Biochemist: The target is a bacterial SRPBCC family protein, or possibly one domain of it, and the binder is a 71-residue minibinder.

Target: MTTVYFSKVLNAPLPQVWEVVSDFGSLPTWFPFVTASELTPAGASHQVGAVRTNQIDNGTEVVEKLTELSDRHHRISYDVIGGDAPVRDYSATLTVYEVSDTATCFVTWTASFDAVGDAESIAAWVRNGIFRDCLAALEEALLPTAEMS

Starting binder: NEEDKEEVYEELEEKFEKYLSLKDPDEKRERLKIIARRVEELYDDGLISSSVAFALFALLFAFARAIEKQQ

Computed backbone of the complex, before any changes:
Amino acid sequence: MTTVYFSKVLNAPLPQVWEVVSDFGSLPTWFPFVTASELTPAGASHQVGAVRTNQIDNGTEVVEKLTELSDRHHRISYDVIGGDAPVRDYSATLTVYEVSDTATCFVTWTASFDAVGDAESIAAWVRNGIFRDCLAALEEALLPTAEMS
Amino acid sequence: NEEDKEEVYEELEEKFEKYLSLKDPDEKRERLKIIARRVEELYDDGLISSSVAFALFALLFAFARAIEKQQ
């Protein structure tokens, strides 16, 4: 079993970050390589057991199931259940904590999976290519664009 | 730059051609590890995009699954 951990302080308040990450259909708004995400059942953004089918901009897809959503703890968990993801038995959890001193938040993102092939390289890709880079994209998406007005 | 991208794609093509020429499962597994490490390096160095890295890892996973079924 392979495990991955990443954490980052985001320069955005917790309610804004949680609104995005708790919406199970939201990946296209903050994953740069996800072009669409369809929920089954339709509109089931916050229902445990909902399935998201994510379209990757390379023509592949990843199918994931929402397994936990806690508004009290600001925690969301999901499993990969199908599609073209390069992992087996993948489960992940993302949790958001308030940093009250600075009106920012601290995000942790963990996963466990069975790596087929090179576990070290796949884990580095999940940590850097998914967790690090998608959280950076989320932070950028939440920054004000005042100079545009 | 375009020259660096062409060199990367030529390198990857050669590595996959070498893999496809192998018959022994243990040699295949070792070659897949070499390619996987290189794909991660190329991504982290900014020489391939997120979507290219994703596609390459998905392909490597499919190859690894195929080796498992040869038992």
């Amino acid at each position: 079993m392979t495990t991955v951990y990443f954490s980052k302080v985001l320069n955005a308040p917790l309610p804004q970050v949680w609104e995005v990450v708790s919406d199970f259909g939201s990946l296209p708004t903050w994953f740069p390589f996800v072009t669409a995400s369809e929920l089954t059942p339709a509109g089931a953004s916050h229902q445990v057991g909902a399935v998201r089918t994510n379209q990757i901009d390379n023509g592949t897809e990843v199918v994931e199931k929402l397994t936990e959503l806690s508004d009290r703890h600001h925690r969301i968990s999901y499993d990969v259940i199908g599609g073209d993801a390069p992992v087996r038995d993948y489960s992940a959890t993302l949790t958001v904590y308030e940093v009250s001193d600075t009106a920012t938040c601290f995000v942790t993102w963990t996963a466990s999976f069975d790596a087929v092939g090179d576990a070290e390289s796949i884990a580095a890709w999940v940590r850097n290519g998914i967790f690090r880079d998608c959280l950076a994209a989320l932070e950028e998406a939440l920054l004000p664009t005042a100079e545009m007005s | 730059n375009e020259e660096d991208k062409e060199e990367v794609y030529e390198e990857l093509e050669e590595k996959f051609e070498k893999y496809l020429s192998l018959k022994d499962p243990d040699e295949k597994r070792e070659r897949l590890k070499i390619i996987a490490r290189r794909v991660e390096e190329l991504y982290d160095d900014g020489l391939i995009s997120s979507s290219v890295a994703f596609a390459l890892f998905a392909l490597l996973f499919a190859f690894a699954r195929a080796i498992e079924k040869q038992q």

Where is the site?

Structural biologist: It spans the target's helical stretch from E120 to C134, strand residues I56, T60 and V62, and loops around F33, N58, P86 and V116. The binder faces it with its second and third helices. All structures and binding changes here come from computation, not laboratory measurement.

Biochemist: Binder A55, in the third helix, rests against target N58. How does A55->L compare with the starting design?

Structural biologist: Its predicted affinity matches closely, so the start stays. Leucine only grazes target N58 and T60, apparently adding little.

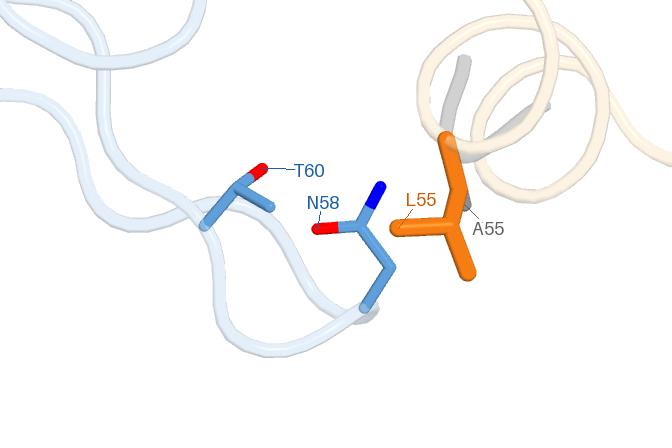
A55->L beside target N58 and T60, with the old side chain gray, the new one orange and target residues blue. Here and below, any dashes link polar atoms that lie close in one sampled model; the text follows the consensus of the predictions, so the two can differ.

Biochemist: Binder F61 lies against target P86, V87 and V116, and binder E68 forms a salt bridge with target R88. Would F61->L with E68->M improve the design?

Structural biologist: No, a predicted setback, with no reliable placement of the binder. Losing the ring, the charge pair or both could be responsible.

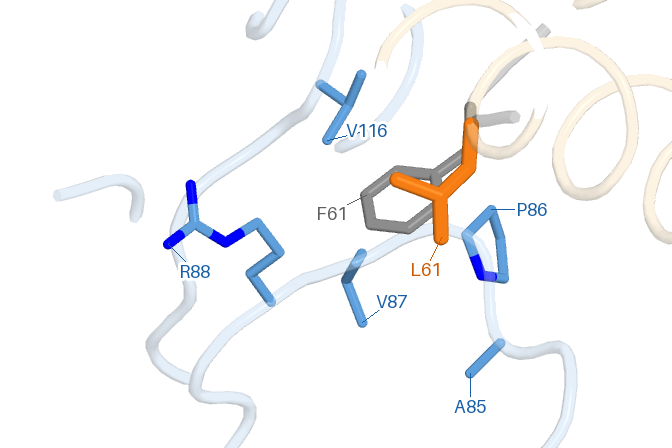
F61->L with target A85, P86, V87, R88 and V116.

Biochemist: Binder A58 just brushes target D84 and P86. Would A58->D be a gain or a loss?

Structural biologist: A large predicted loss, and the binding geometry becomes uncertain. A carboxylate would probably be unwelcome beside the target's acidic D84 and nonpolar P86.

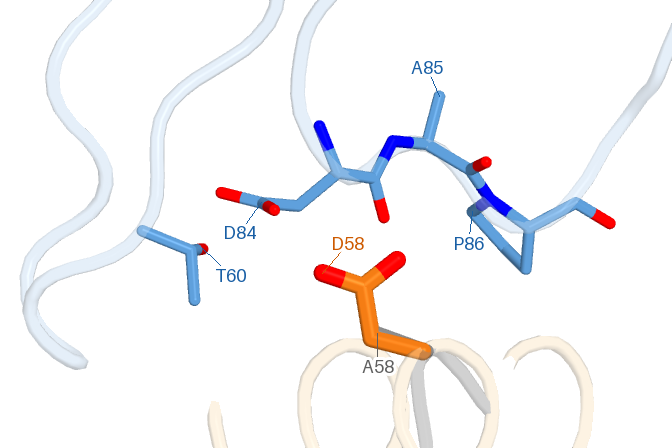
A58->D laid onto the earlier design's pose, with target T60, D84, A85 and P86.

Biochemist: Binder S51 hydrogen-bonds to target D57 and has a backbone hydrogen bond with target N58. Is S51->I favourable?

Structural biologist: No, it is predicted to be very unfavourable, and no dependable pose emerges. Isoleucine lacks the hydroxyl, and its branched bulk may crowd this polar loop.

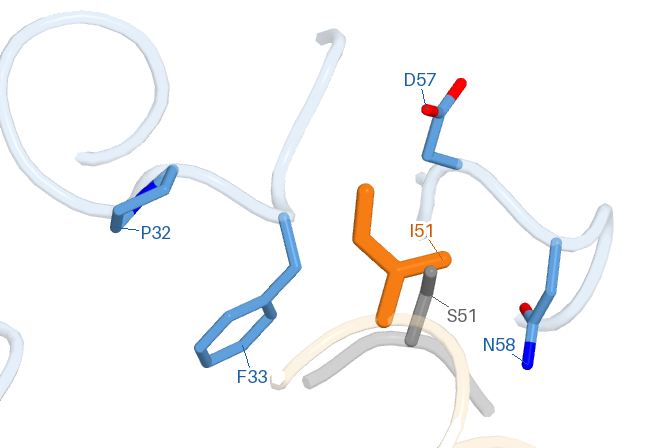
S51->I with target P32, F33, D57 and N58.

Biochemist: Binder E40, in the second helix, leans on target S121 and A124. Would E40->N make a stronger or weaker candidate?

Structural biologist: Much stronger, by prediction, and it becomes the best design so far. Asparagine hydrogen-bonds to the backbone of target S121, while binder R37 loses its bond with that residue. A short, neutral amide seems to suit this close approach to the target helix.

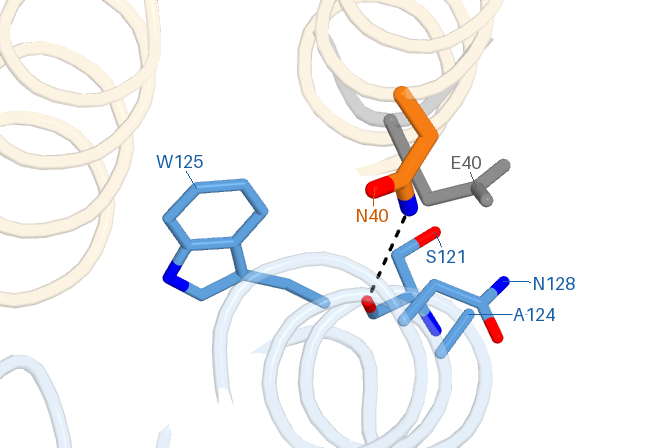
E40->N with target S121, A124, W125 and N128.

Biochemist: Back to binder S51 and its bonds with target D57 and N58. Does S51->M leave binding better or worse than the best design so far?

Structural biologist: Far worse, as modelled. Methionine touches target D57, but both hydrogen bonds disappear, suggesting that contact alone cannot replace them.

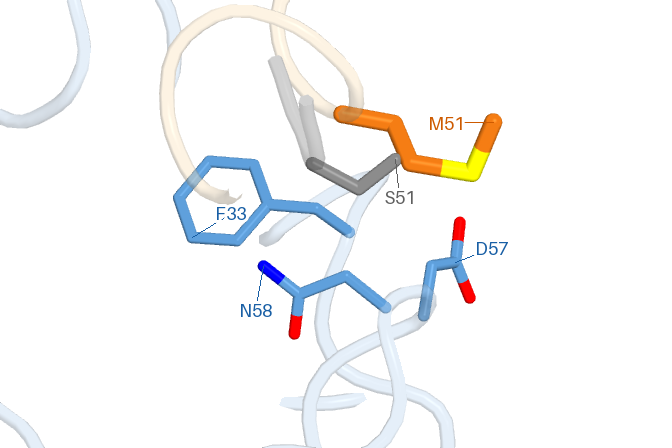
S51->M with target F33, D57 and N58.

Biochemist: How does S51->K compare, replacing that same hydrogen-bonding serine?

Structural biologist: Its predicted affinity falls far short. Lysine lies against target D57 without forming a salt bridge, and again both bonds go. Binder R37 gains a salt bridge to target E120, but serine's small size and bonding geometry appear to matter more.

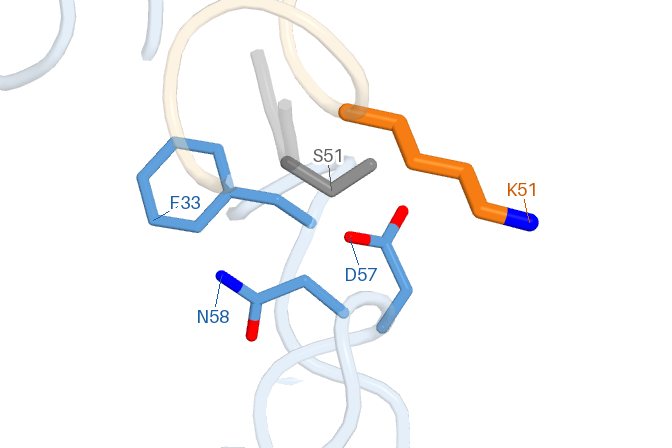
S51->K with target F33, D57 and N58.

Biochemist: Binder A64 sits against target V116. Would A64->I be an improvement?

Structural biologist: No, a major computed setback. Isoleucine touches target V116 and G117, but binder Y43 loses packing against target W125 and D133, and binder D44 loses its salt bridge to target R132. The added bulk may lever the binder out of position.

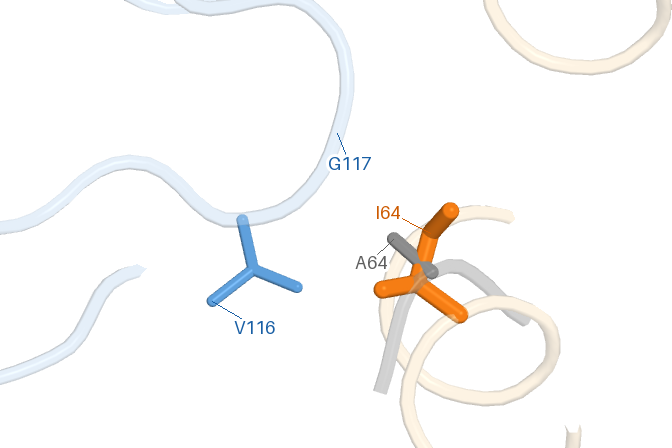
A64->I with target V116 and G117.

Biochemist: Binder A58 still only skims target D84 and P86. Is A58->L a gain or a loss?

Structural biologist: A predicted gain, so it joins N40 in the best design so far. Leucine nestles against target T60, D84, A85 and P86, and binder F57 picks up target I122. There seems to be room here that a nonpolar side chain can fill, though aspartate is unwelcome.

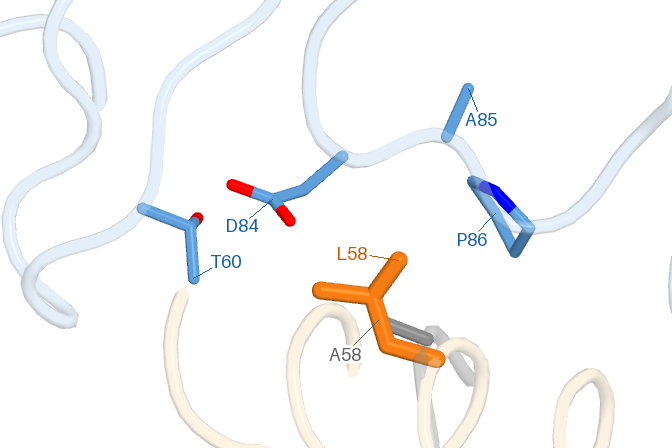
A58->L with target T60, D84, A85 and P86.

Biochemist: Binder N40 hydrogen-bonds to the backbone of target S121. Is N40->M favourable?

Structural biologist: No, the prediction is strongly unfavourable. Methionine spreads over target S121, A124 and W125 without that bond. Like the original glutamate, it offers length where a short donor apparently serves better.

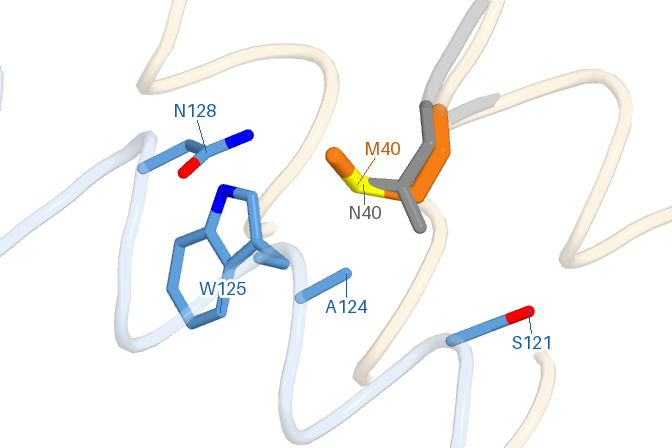
N40->M with target S121, A124, W125 and N128.

Biochemist: Binder F57 is set among target P86, S121, I122 and W125. Is the F57->L design stronger or weaker?

Structural biologist: Much weaker, the prediction suggests. Leucine keeps only target W125, and binder F61 loses target V87. It probably takes the broad ring to bridge the target's loop and helix.

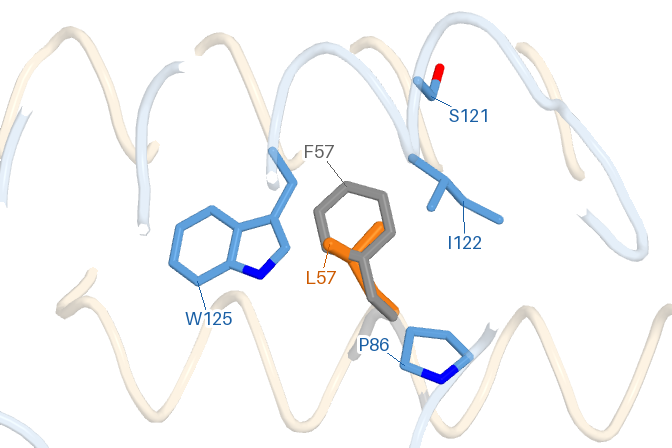
F57->L with target P86, S121, I122 and W125.

Biochemist: Binder A53 touches target W125, as does the F57 ring. Does A53->M with F57->I leave binding better or worse?

Structural biologist: Far worse in the prediction, which cannot place the binder with confidence. Losing the ring again is a plausible cause, but methionine could also crowd target W125.

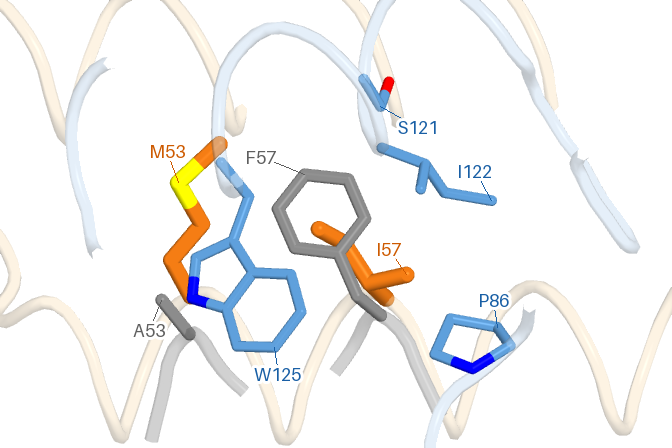
F57->I and A53->M with target P86, S121, I122 and W125.

Biochemist: Binder I48, in a loop, has no consistent target contact, while binder S50 touches target F33. How does I48->L with S50->Q compare?

Structural biologist: It is predicted to outperform the best design so far, and both substitutions carry forward. Glutamine lies against target P32 and F33 and hydrogen-bonds to the backbone of target G129, while L48 makes no lasting contact. Glutamine's reach is the likelier explanation, though neither substitution appears alone.

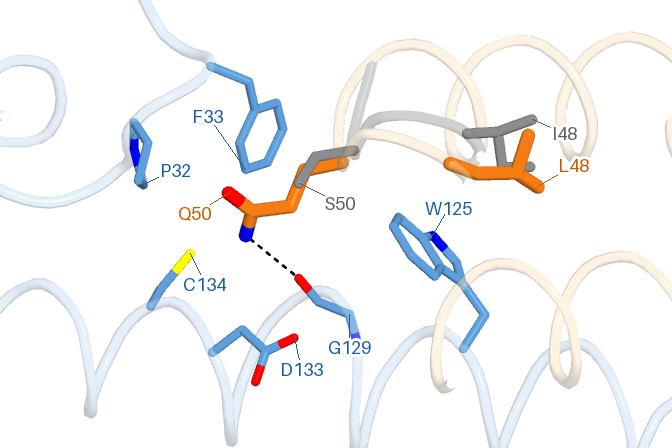
S50->Q and I48->L with target P32, F33, W125, G129, D133 and C134.

Biochemist: Binder F54 covers target I56, V62 and P86. Would F54->D improve things?

Structural biologist: No, it is a lateral move in the prediction and is not kept. Aspartate trades that packing for a hydrogen bond to target N58. This may compensate, though the contacts hardly explain such tolerance.

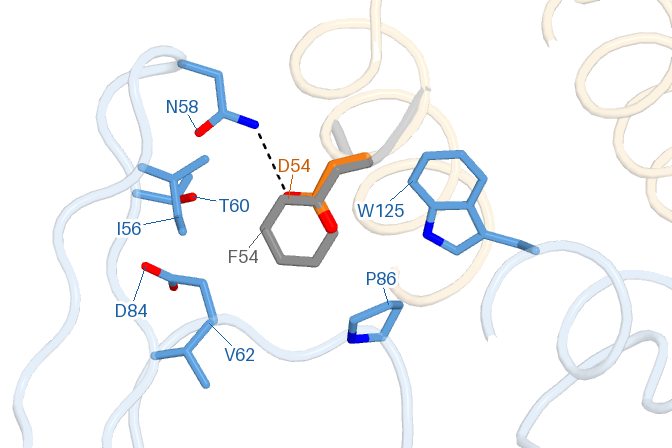
F54->D with target I56, N58, T60, V62, D84, P86 and W125.

Biochemist: Binder Y43 lies along target W125, G129 and D133, hydrogen-bonding to D133. Is Y43->V a gain or a loss?

Structural biologist: A computed loss. Valine is apparently too short to keep hold of the target. Binder Q50 exchanges its bond to target G129 for bonds to W125 and D133, which seemingly cannot make up for the tyrosine.

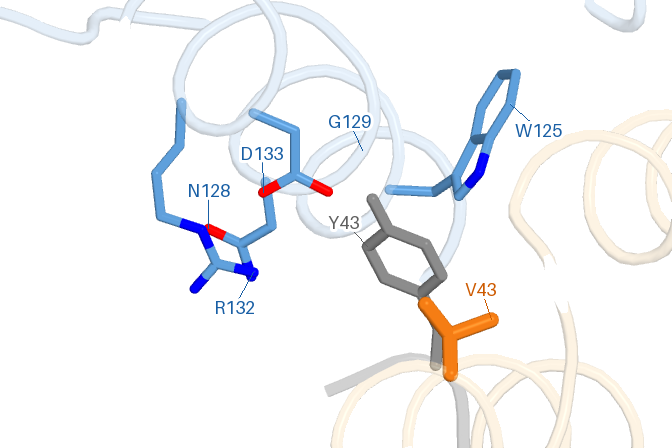
Y43->V with target W125, N128, G129, R132 and D133.

Biochemist: Binder K33 touches target D118, and binder F54 still covers target I56, V62 and P86. Is K33->A with F54->D favourable?

Structural biologist: No, it is modelled as highly unfavourable. The binder shifts, and neither new residue holds a contact. Since F54->D alone is about neutral, lysine beside the acidic D118 seems important, at least once F54 is gone.

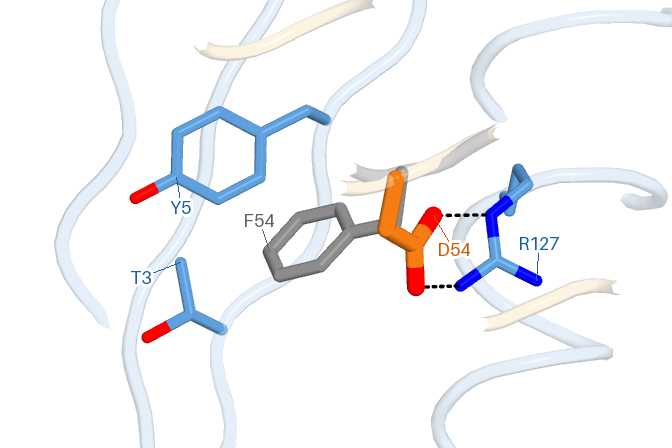
F54->D with the old binder laid onto the new pose, showing target T3, Y5 and R127.

Biochemist: Binder D44 forms a salt bridge with target R132, and binder A53 touches target W125. Is D44->S with A53->S stronger or weaker?

Structural biologist: Neither; predicted binding is about equivalent, and the best design so far stands. S53 still meets target W125, while S44 loses contact. The salt bridge seems dispensable in this pairing, perhaps because water competes for such charges.

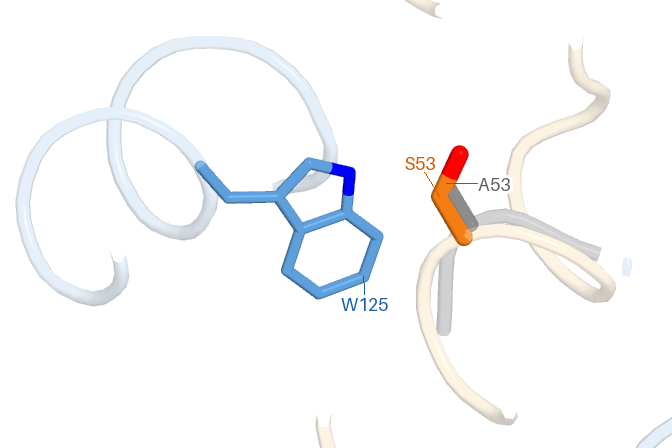
A53->S with target W125.

Biochemist: Binder Q50 touches target P32 and F33 and bonds to the G129 backbone, while binder S51 bonds with target D57 and N58. Does Q50->Y with S51->K leave binding better or worse?

Structural biologist: Worse, by prediction. Tyrosine contacts target F33, W125 and G129, and lysine contacts D57 and N58, but both positions lose their hydrogen bonds. S51->K alone hurts an earlier design, so it is a likely contributor, while tyrosine's share is unclear.

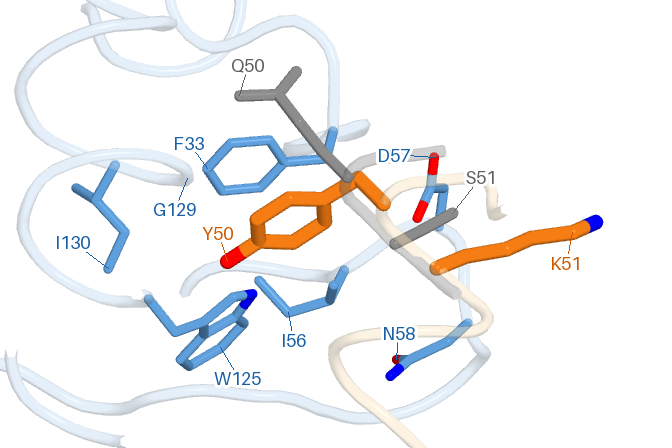
Q50->Y and S51->K with target F33, I56, D57, N58, W125, G129 and I130.

Biochemist: Which design is best overall?

Structural biologist: The one carrying E40->N, I48->L, S50->Q and A58->L. It is predicted to bind far better than the start, with a confidently modelled interface.

Final binder: NEEDKEEVYEELEEKFEKYLSLKDPDEKRERLKIIARRVNELYDDGLLSQSVAFALFLLLFAFARAIEKQQ

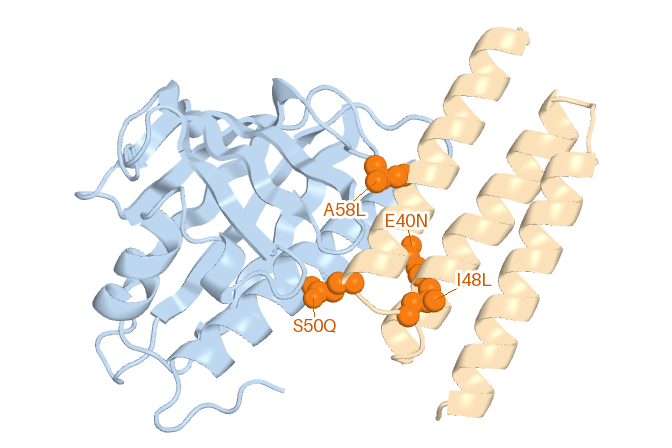
The final complex, with the target pale blue, the binder pale orange and side chains that differ from the start as orange spheres.

Biochemist: What does this target want from a binder?

Structural biologist: The predictions favor a nonpolar centre bordered by well-placed hydrogen bonds. At the centre, binder position 57 wants phenylalanine spanning target P86, I122 and W125, and position 58 wants leucine against the D84 to P86 loop. Binder F61 is worth keeping over target V87 and V116, though it is only ever replaced alongside E68.

Around them, the predictions favor binder N40 for the target's S121 backbone, Y43 for W125 and D133, S51 for D57 and N58, and probably Q50 for the G129 backbone. Binder K33 is best kept near target D118, while positions 44, 53, 54 and 55 tolerate some change.

They argue against bulk at binder positions 51 and 64, aspartate at 58, long side chains at 40, and aliphatic replacements for the rings at 43 and 57.